# Editing a nanobody against a UPF0033 domain

A methionine sat on one helix of this site, its flexible, greasy side chain within reach of both CDR2 and CDR3 of the binder. The target was a UPF0033 domain-containing protein from Actinomycetota, and the binder a 124-residue nanobody. All structures and outcomes here came from computation, not from experiment.

Target sequence: MATELDCRGKRCPLPIIELSKKIKESELGQEVLLLSDDPATAADLTAWARMTGNEFKVISTDNFLITKSN

Starting nanobody: QVQLQESGGGLVQAGGSLRLSCATSTHLSDGYAIAWFRQAPGKEREFVAVLYLGIDIADYANSVKNRFTISRDNAKNTVYLQMNSLKPEDTAVYYCAARYGFSARHRPETFDNWGQGTQVTVSS

This is the structural model for those sequences.
């Protein structure tokens, strides 16, 4: 079951910082639903996922599903 | 404006190791990154490694992956670049730089503050 992390109204890099902290405390395979309306979110997530070895997909506008893969 | 000061450069034989230090004049908040760039004579400044502070995520250029390690000492406002298995092609002036925020590309023009550089020379 995915844990919701609501970062709407926050500017990057803040949503990514919060996401990273949540993922660090999560178990492998745990999903996080990130809500973020900063237009830079998708680009920042792409970089973050590559650097950390985790995965994400865009569910809908401002909704990103992250899976702890590492 | 934060001031950056590099140290630890020098002459070393191929296969050797050096540790570079980048001291910051003040504590940088969690949104900042510290990166190392290097510039060999006649070449453009190239990305080496970056550490995103607060969350301790690192990234490396392919040419240095598995040989160089970036880390920090929170108590000393200092970021380190441990350089192992050095090659003559690692010879360059090494610069540390700071920026706020993430970037998919580690281009020098996106960094706001720069150190003066420290020379690393790797002899064959």
């Amino acid at each position: 079951m995915a844990t919701e992390l609501d970062c709407r109204g926050k500017r990057c890099p803040l949503p990514i910082i919060e996401l990273s902290k949540k993922i660090k405390e999560s178990e492998l395979g745990q999903e996080v639903l990130l809500l973020s309306d900063d237009p830079a979110t998708a680009a920042d997530l792409t970089a973050w996922a590559r650097m950390t070895g985790n995965e994400f997909k865009v569910i809908s506008t401002d909704n990103f599903l992250i899976t702890k893969s590492n | 404006q934060v001031q950056l000061q590099e140290s630890g450069g020098g002459l070393v034989q191929a296969g050797g190791s050096l540790r570079l230090s980048c001291a910051t004049s003040t504590h940088l908040s969690d949104g900042y990154a510290i990166a190392w760039f290097r510039q060999a004579p006649g070449k453009e400044r190239e990305f080496v490694a970056v550490l995103y502070l607060g969350i301790d995520i690192a990234d490396y250029a392919n040419s240095v992956k598995n040989r160089f390690t970036i880390s920090r000492d929170n108590a000393k406002n200092t970021v380190y670049l441990q350089m192992n298995s050095l090659k003559p092609e690692d010879t360059a002036v090494y610069y540390c730089a700071a920026r706020y925020g993430f970037s998919a590309r580690h281009r020098p023009e996106t960094f706001d503050n720069w150190g003066q550089g420290t020379q690393v020379t790797v002899s064959s």

Numbering runs sequentially along each chain and follows no antibody scheme. The methionine was target M51, and binder Y52, I57, D59 and F102 all rested against it. D59 also formed a salt bridge with target R50. Binder I55 lay on target I17 and S20, Y100 covered target P13, and D30 paired with target K21.

Every edit was in the binder. Each mutant was built from, and compared with, the incumbent, meaning the best design up to that point.

## CDR2 and the target helices

I55→Y/Y100→M probably left the binder holding the target far less tightly. The mutant could not be placed reliably, so its contacts were unknown. Tyrosine may have been too bulky for the spot on target I17 and S20, while methionine offered no ring to lay against target P13.

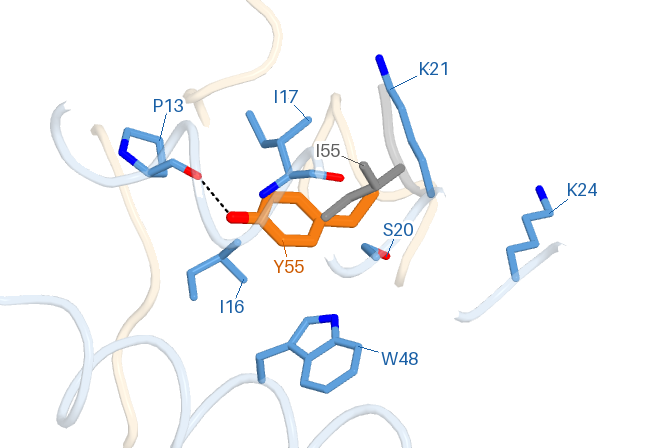
I55→Y near target I17, S20 and K24, with the old side chain gray, the new one orange and target residues blue. Here and below, any dashes link polar atoms that lie close in one sampled model; the discussion ignores those that don't recur across predictions.

The complex bearing I55→V/R99→A was likely looser than the incumbent's. Valine still reached target I17 and S20, but the backbone hydrogen bond between I55 and target K24 disappeared, as did the D30 salt bridge. Position 99 made no lasting contact with either side chain, although arginine may have supported CDR3 from within.

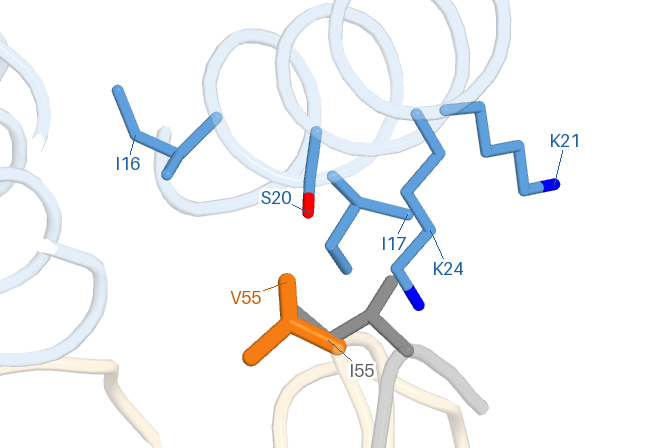
I55→V beside target I17, S20, K21 and K24.

Following Y52→L/D59→L, the binder was predicted to bind less tightly. Both leucines met target M51, but an uncharged side chain could not keep the salt bridge to target R50. Binder F102 traded target I16 for I17, I57 left target T52, and D30 lost its salt bridge. Simply surrounding the methionine with hydrophobic groups was apparently not enough.

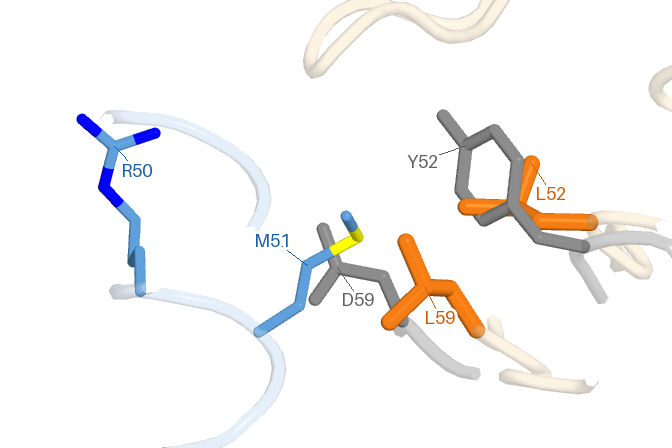
Y52→L and D59→L with target R50 and M51.

The binder with D30→I/I57→P was expected to bind far less avidly than the incumbent, and its position on the target was uncertain. Isoleucine removed the charge that had paired with target K21. Proline, which restricts the backbone and lacks an amide hydrogen, may have distorted CDR2 where I57 had covered target M51 and T52.

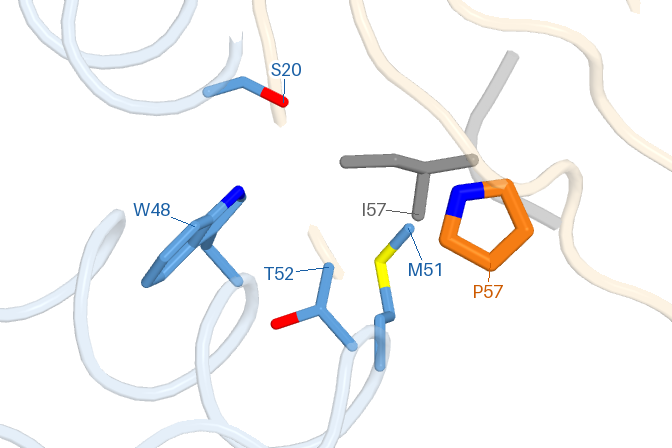
I57→P near target W48, M51 and T52.

Y52→A on its own probably weakened binding greatly. No dependable model of the complex emerged, but this single edit did isolate the side chain. A methyl group could hardly replace a ring against target M51, and the ring may also have braced the neighbouring loops.

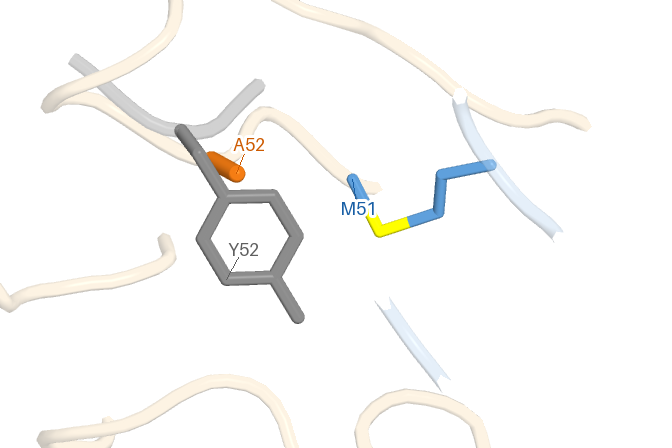
Y52→A next to target M51.

## CDR1 and CDR3 at the rim

With Y100→S/A104→G, the complex was likely looser than the incumbent's, and its geometry was unresolved. Serine gave up the ring on target P13, a plausible cost because proline stacks well against aromatic faces. Binder A104 had only grazed target A47 and R50.

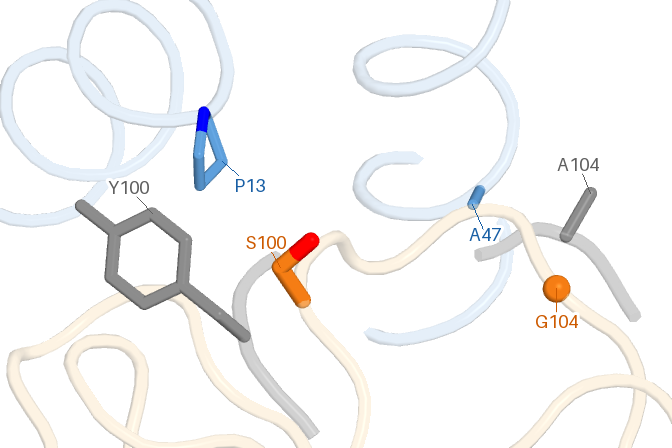
Y100→S and A104→G with target P13 and A47.

After G31→I/D56→H, predicted binding was much weaker, with no trustworthy placement. Binder G31 had brushed target P13 and I17, and D56 had brushed target K24. A branched side chain may not have fitted where glycine sat, and histidine removed a negative charge near a lysine.

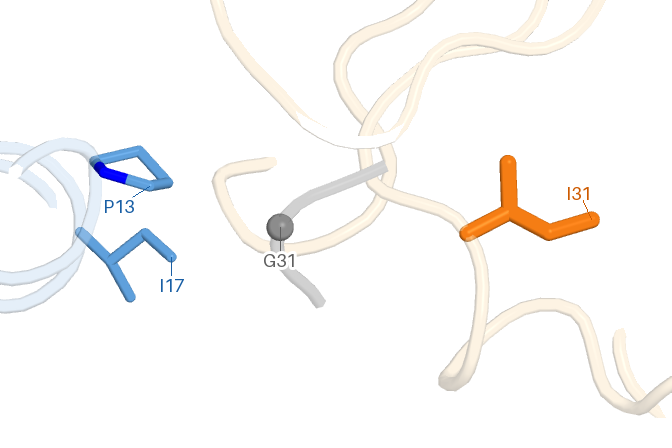
G31→I, laid onto the earlier design's pose, near target P13 and I17.

The D30→T/A104→G mutant was expected to bind more avidly, and it became the incumbent. Position 30 exchanged its salt bridge with target K21 for contact with target I17, which suits threonine's methyl group. G104 lightly touched target A47, R50 and M51, while F102 came off target P13. Exposed salt bridges often contribute little, so the exchange may have paid, but neither edit was tested alone.

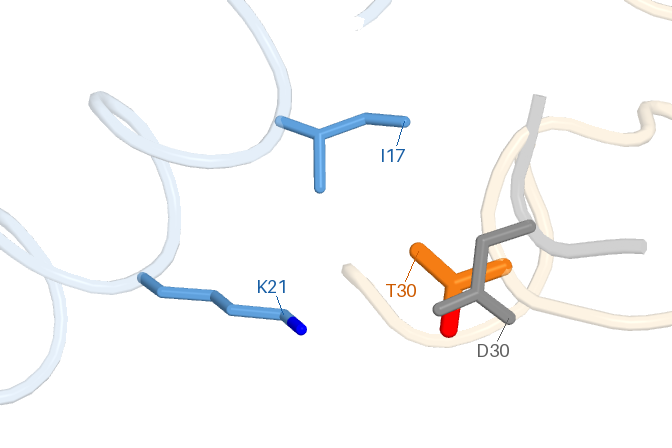
D30→T with target I17 and K21.

## F102 and its neighbours

Y100→D/F102→L probably left the binder far weaker, and the modelling gave no clear arrangement. In the incumbent, F102 nestled among target I16, D44, A47, W48 and M51. Leucine presumably filled that hollow less well than a flat ring, while aspartate brought a charge to the nonpolar target P13.

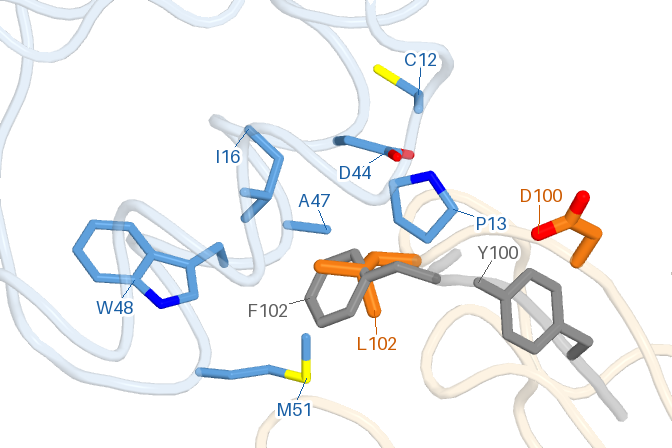
Y100→D and F102→L with target P13, I16, D44, W48 and M51.

The complex carrying G101→S was likely looser than the incumbent's. Serine skimmed target P13 just as glycine had, but binder T30 lost its hold on target I17. The local contacts did not explain the drop, though a small shift of the loops might.

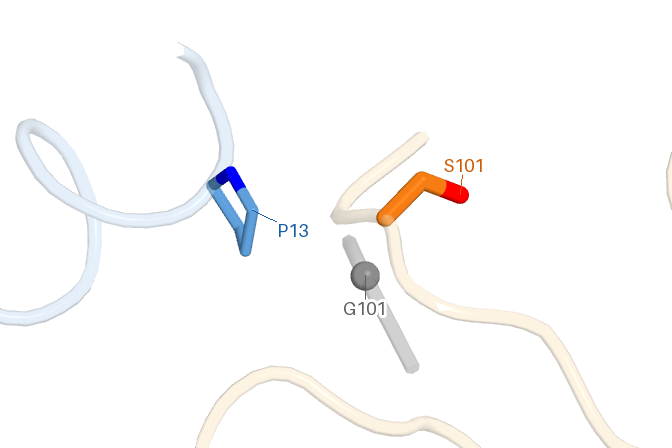
G101→S beside target P13.

Following I55→L/F102→S, the binder was predicted to bind far less tightly and could not be positioned with confidence. Small, polar serine would have left the hollow beside target W48 largely empty. Leucine also changed the shape presented to target I17 and S20, so the loss could not be assigned to either edit.

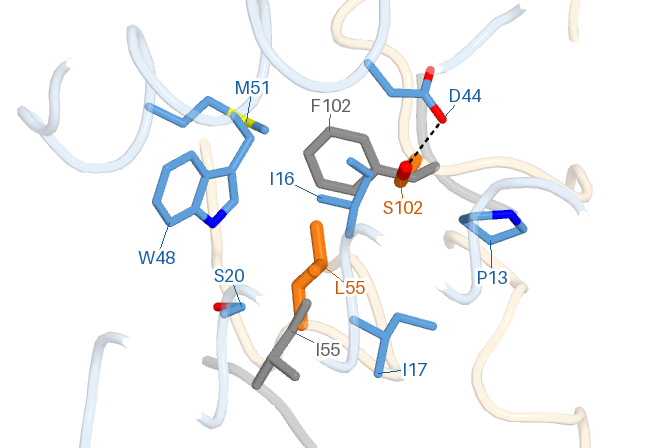
I55→L and F102→S with target I16, I17, S20, W48 and M51.

The binder with D59→E/S103→P was expected to bind less avidly. Glutamate kept both the salt bridge to target R50 and the contact with M51. Proline lost serine's faint touch on that methionine, and binder I57 slipped off target T52. With the charge preserved, the extra length at 59 or the stiffer backbone at 103 may have been responsible.

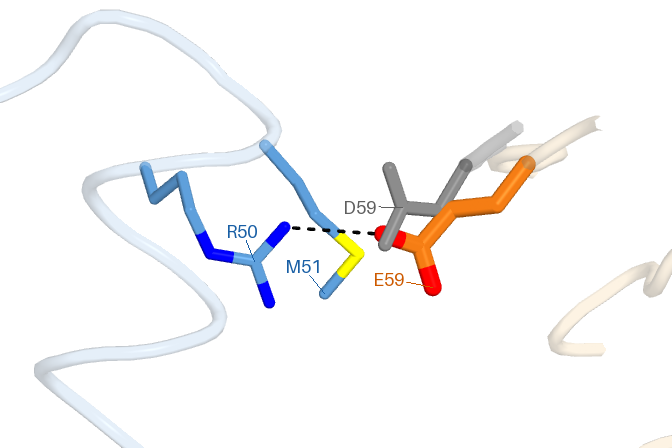
D59→E with target R50 and M51.

## Around target M51

Y52→F/G101→S probably tightened binding greatly, and this mutant took over as the incumbent. F52 stayed on target M51, S101 brushed target C12 and P13, and F102 regained P13 while leaving A47.

Since G101→S alone had lowered predicted binding, the comparison pointed to Y52→F, at least in the presence of S101. Phenylalanine kept the ring, a good partner for methionine's sulfur, and dropped a hydroxyl that may have been costly to bury.

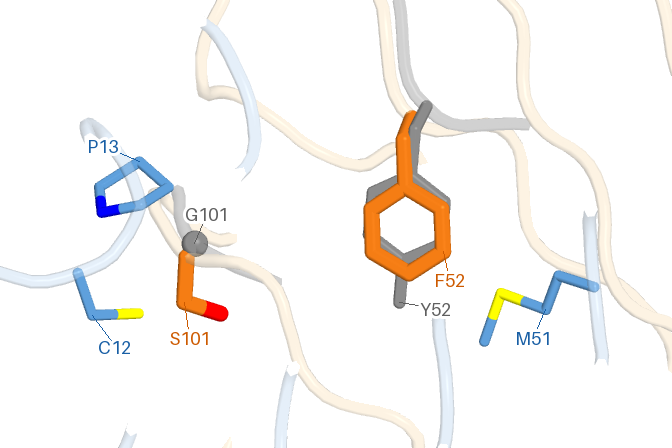
Y52→F and G101→S with target C12, P13 and M51.

The complex with G31→L/D59→F was likely much looser than the incumbent's, with no reliable structure to inspect. Phenylalanine removed the charge facing target R50, and leucine added bulk close to target P13 and I17. Both changes echoed earlier mutants predicted to be weaker, though again they came paired.

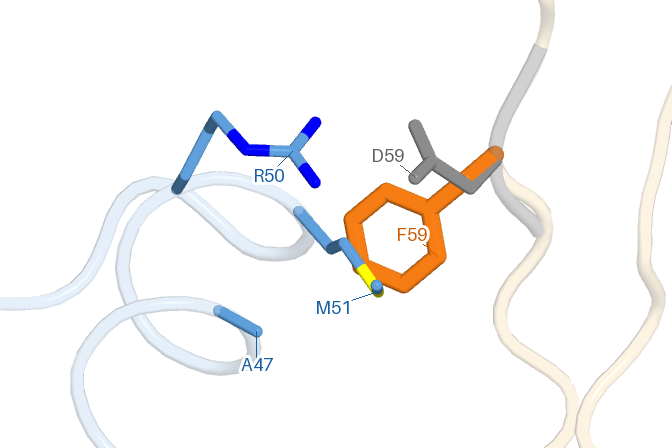
D59→F, laid onto the earlier design's pose, near target A47, R50 and M51.

After F52→V/D56→N, the modelled binding weakened. Valine no longer held target M51, and asparagine lost the slight contact with target K24. Binder F102 shifted from target P13 back toward A47. The result fitted the idea that position 52 needed a ring's reach and flat face.

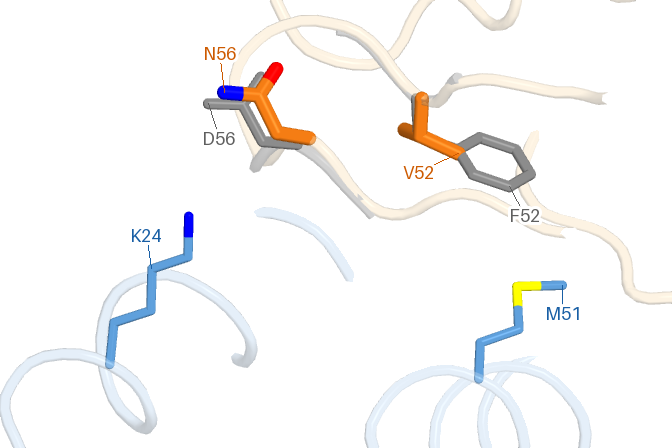
F52→V and D56→N with target K24 and M51.

## The flanks of CDR2 and CDR3

The I55→L/S103→G mutant was expected to bind far less avidly than the incumbent. Leucine kept target I17 and a backbone hydrogen bond to K24, but met I16 in place of S20. G103 grazed target D44 and A47 where serine had grazed D44 and M51, and binder T30 came off target I17. These modest shifts did not fully explain so large a drop.

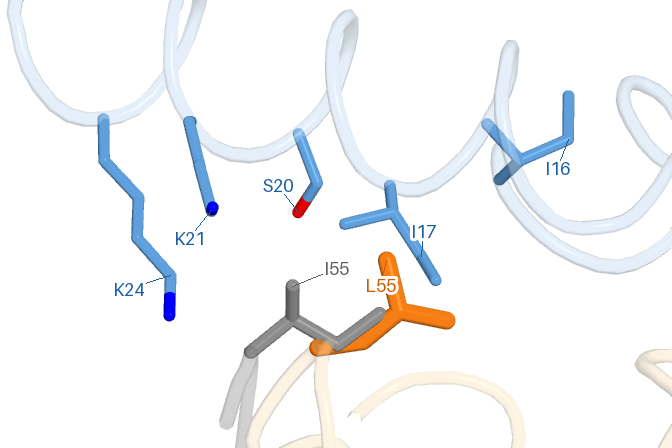
I55→L among target I16, I17, S20 and K24.

S101→G/G104→A, which restored both starting residues, probably loosened binding greatly. Position 101 still brushed target C12 and P13, and alanine now pressed on target A47, so added contact was no guarantee of improvement. The methyl may have held CDR3 slightly off the helix, or serine may have helped shape the loop once F52 was present.

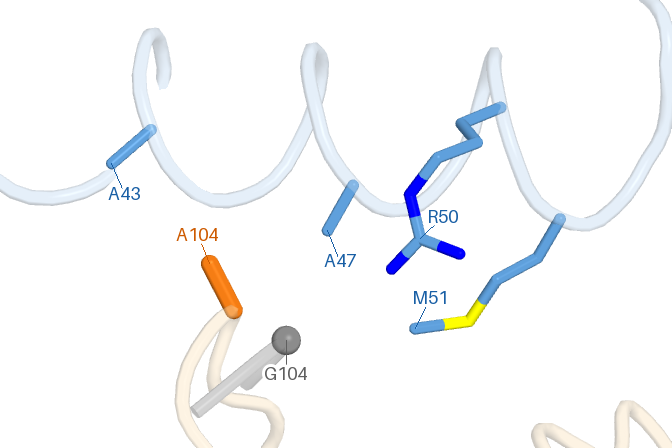
G104→A near target A47, R50 and M51.

The complex bearing I57→L/S103→Y was likely far looser, and its arrangement was uncertain. Leucine moved the branch point of a side chain that had fitted against target M51 and T52. Tyrosine may have crowded the space beside target D44 and M51.

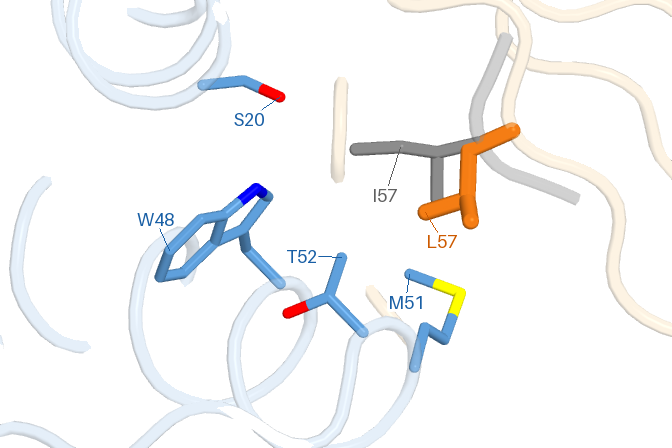
I57→L near target W48, M51 and T52.

Following R107→P, the binder was predicted to bind more tightly, and the edit was kept. Neither residue made a persistent contact with the target, so the contacts offered no explanation. Proline may have steadied CDR3 in its bound shape.

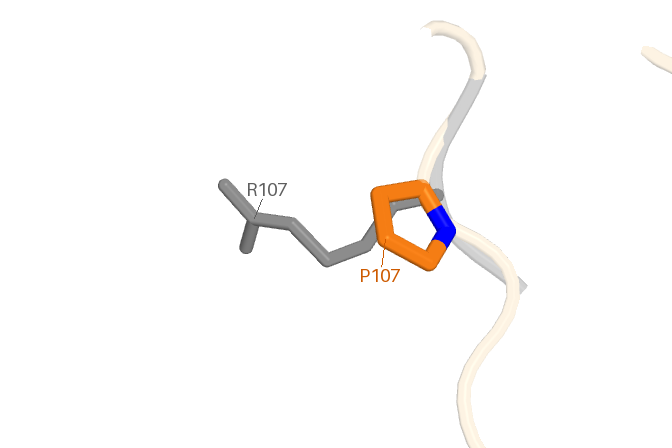
R107→P, with no target residue close enough to be drawn.

## The resulting nanobody

That mutant was the best overall. It carried D30→T/Y52→F/G101→S/A104→G/R107→P and was predicted to bind far better than the starting design, with a confidently modelled interface.

Final nanobody: QVQLQESGGGLVQAGGSLRLSCATSTHLSTGYAIAWFRQAPGKEREFVAVLFLGIDIADYANSVKNRFTISRDNAKNTVYLQMNSLKPEDTAVYYCAARYSFSGRHPPETFDNWGQGTQVTVSS

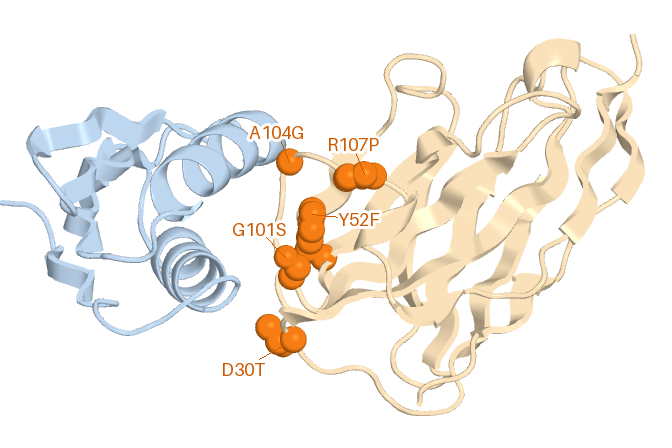
The whole final complex, with the target pale blue, the binder pale orange and side chains that differ from the start as orange spheres.

## What this target wants

The predictions favored a close-fitting, mostly nonpolar cover for target M51: phenylalanine at binder 52, isoleucine at 57, and phenylalanine at 102, which also reached target P13, I16, D44 and W48. Around that core they favored aspartate at 59 for target R50, tyrosine at 100 for P13, isoleucine at 55 for I17 and S20, and threonine at 30 for I17. The salt bridge to target K21 appeared dispensable.

Within CDR3, they favored proline at 107 and glycine at 104, with serine at 101 only in the company of F52.

They disfavored small or aliphatic residues at 52, losing the rings at 100 or 102, hydrophobic replacements at 59, bulk at 31, and replacing I55, I57 or S103, even with similar residues. Apart from the need for a large side chain at 52, those warnings came from paired edits, so they apply more firmly to the combinations than to any single position.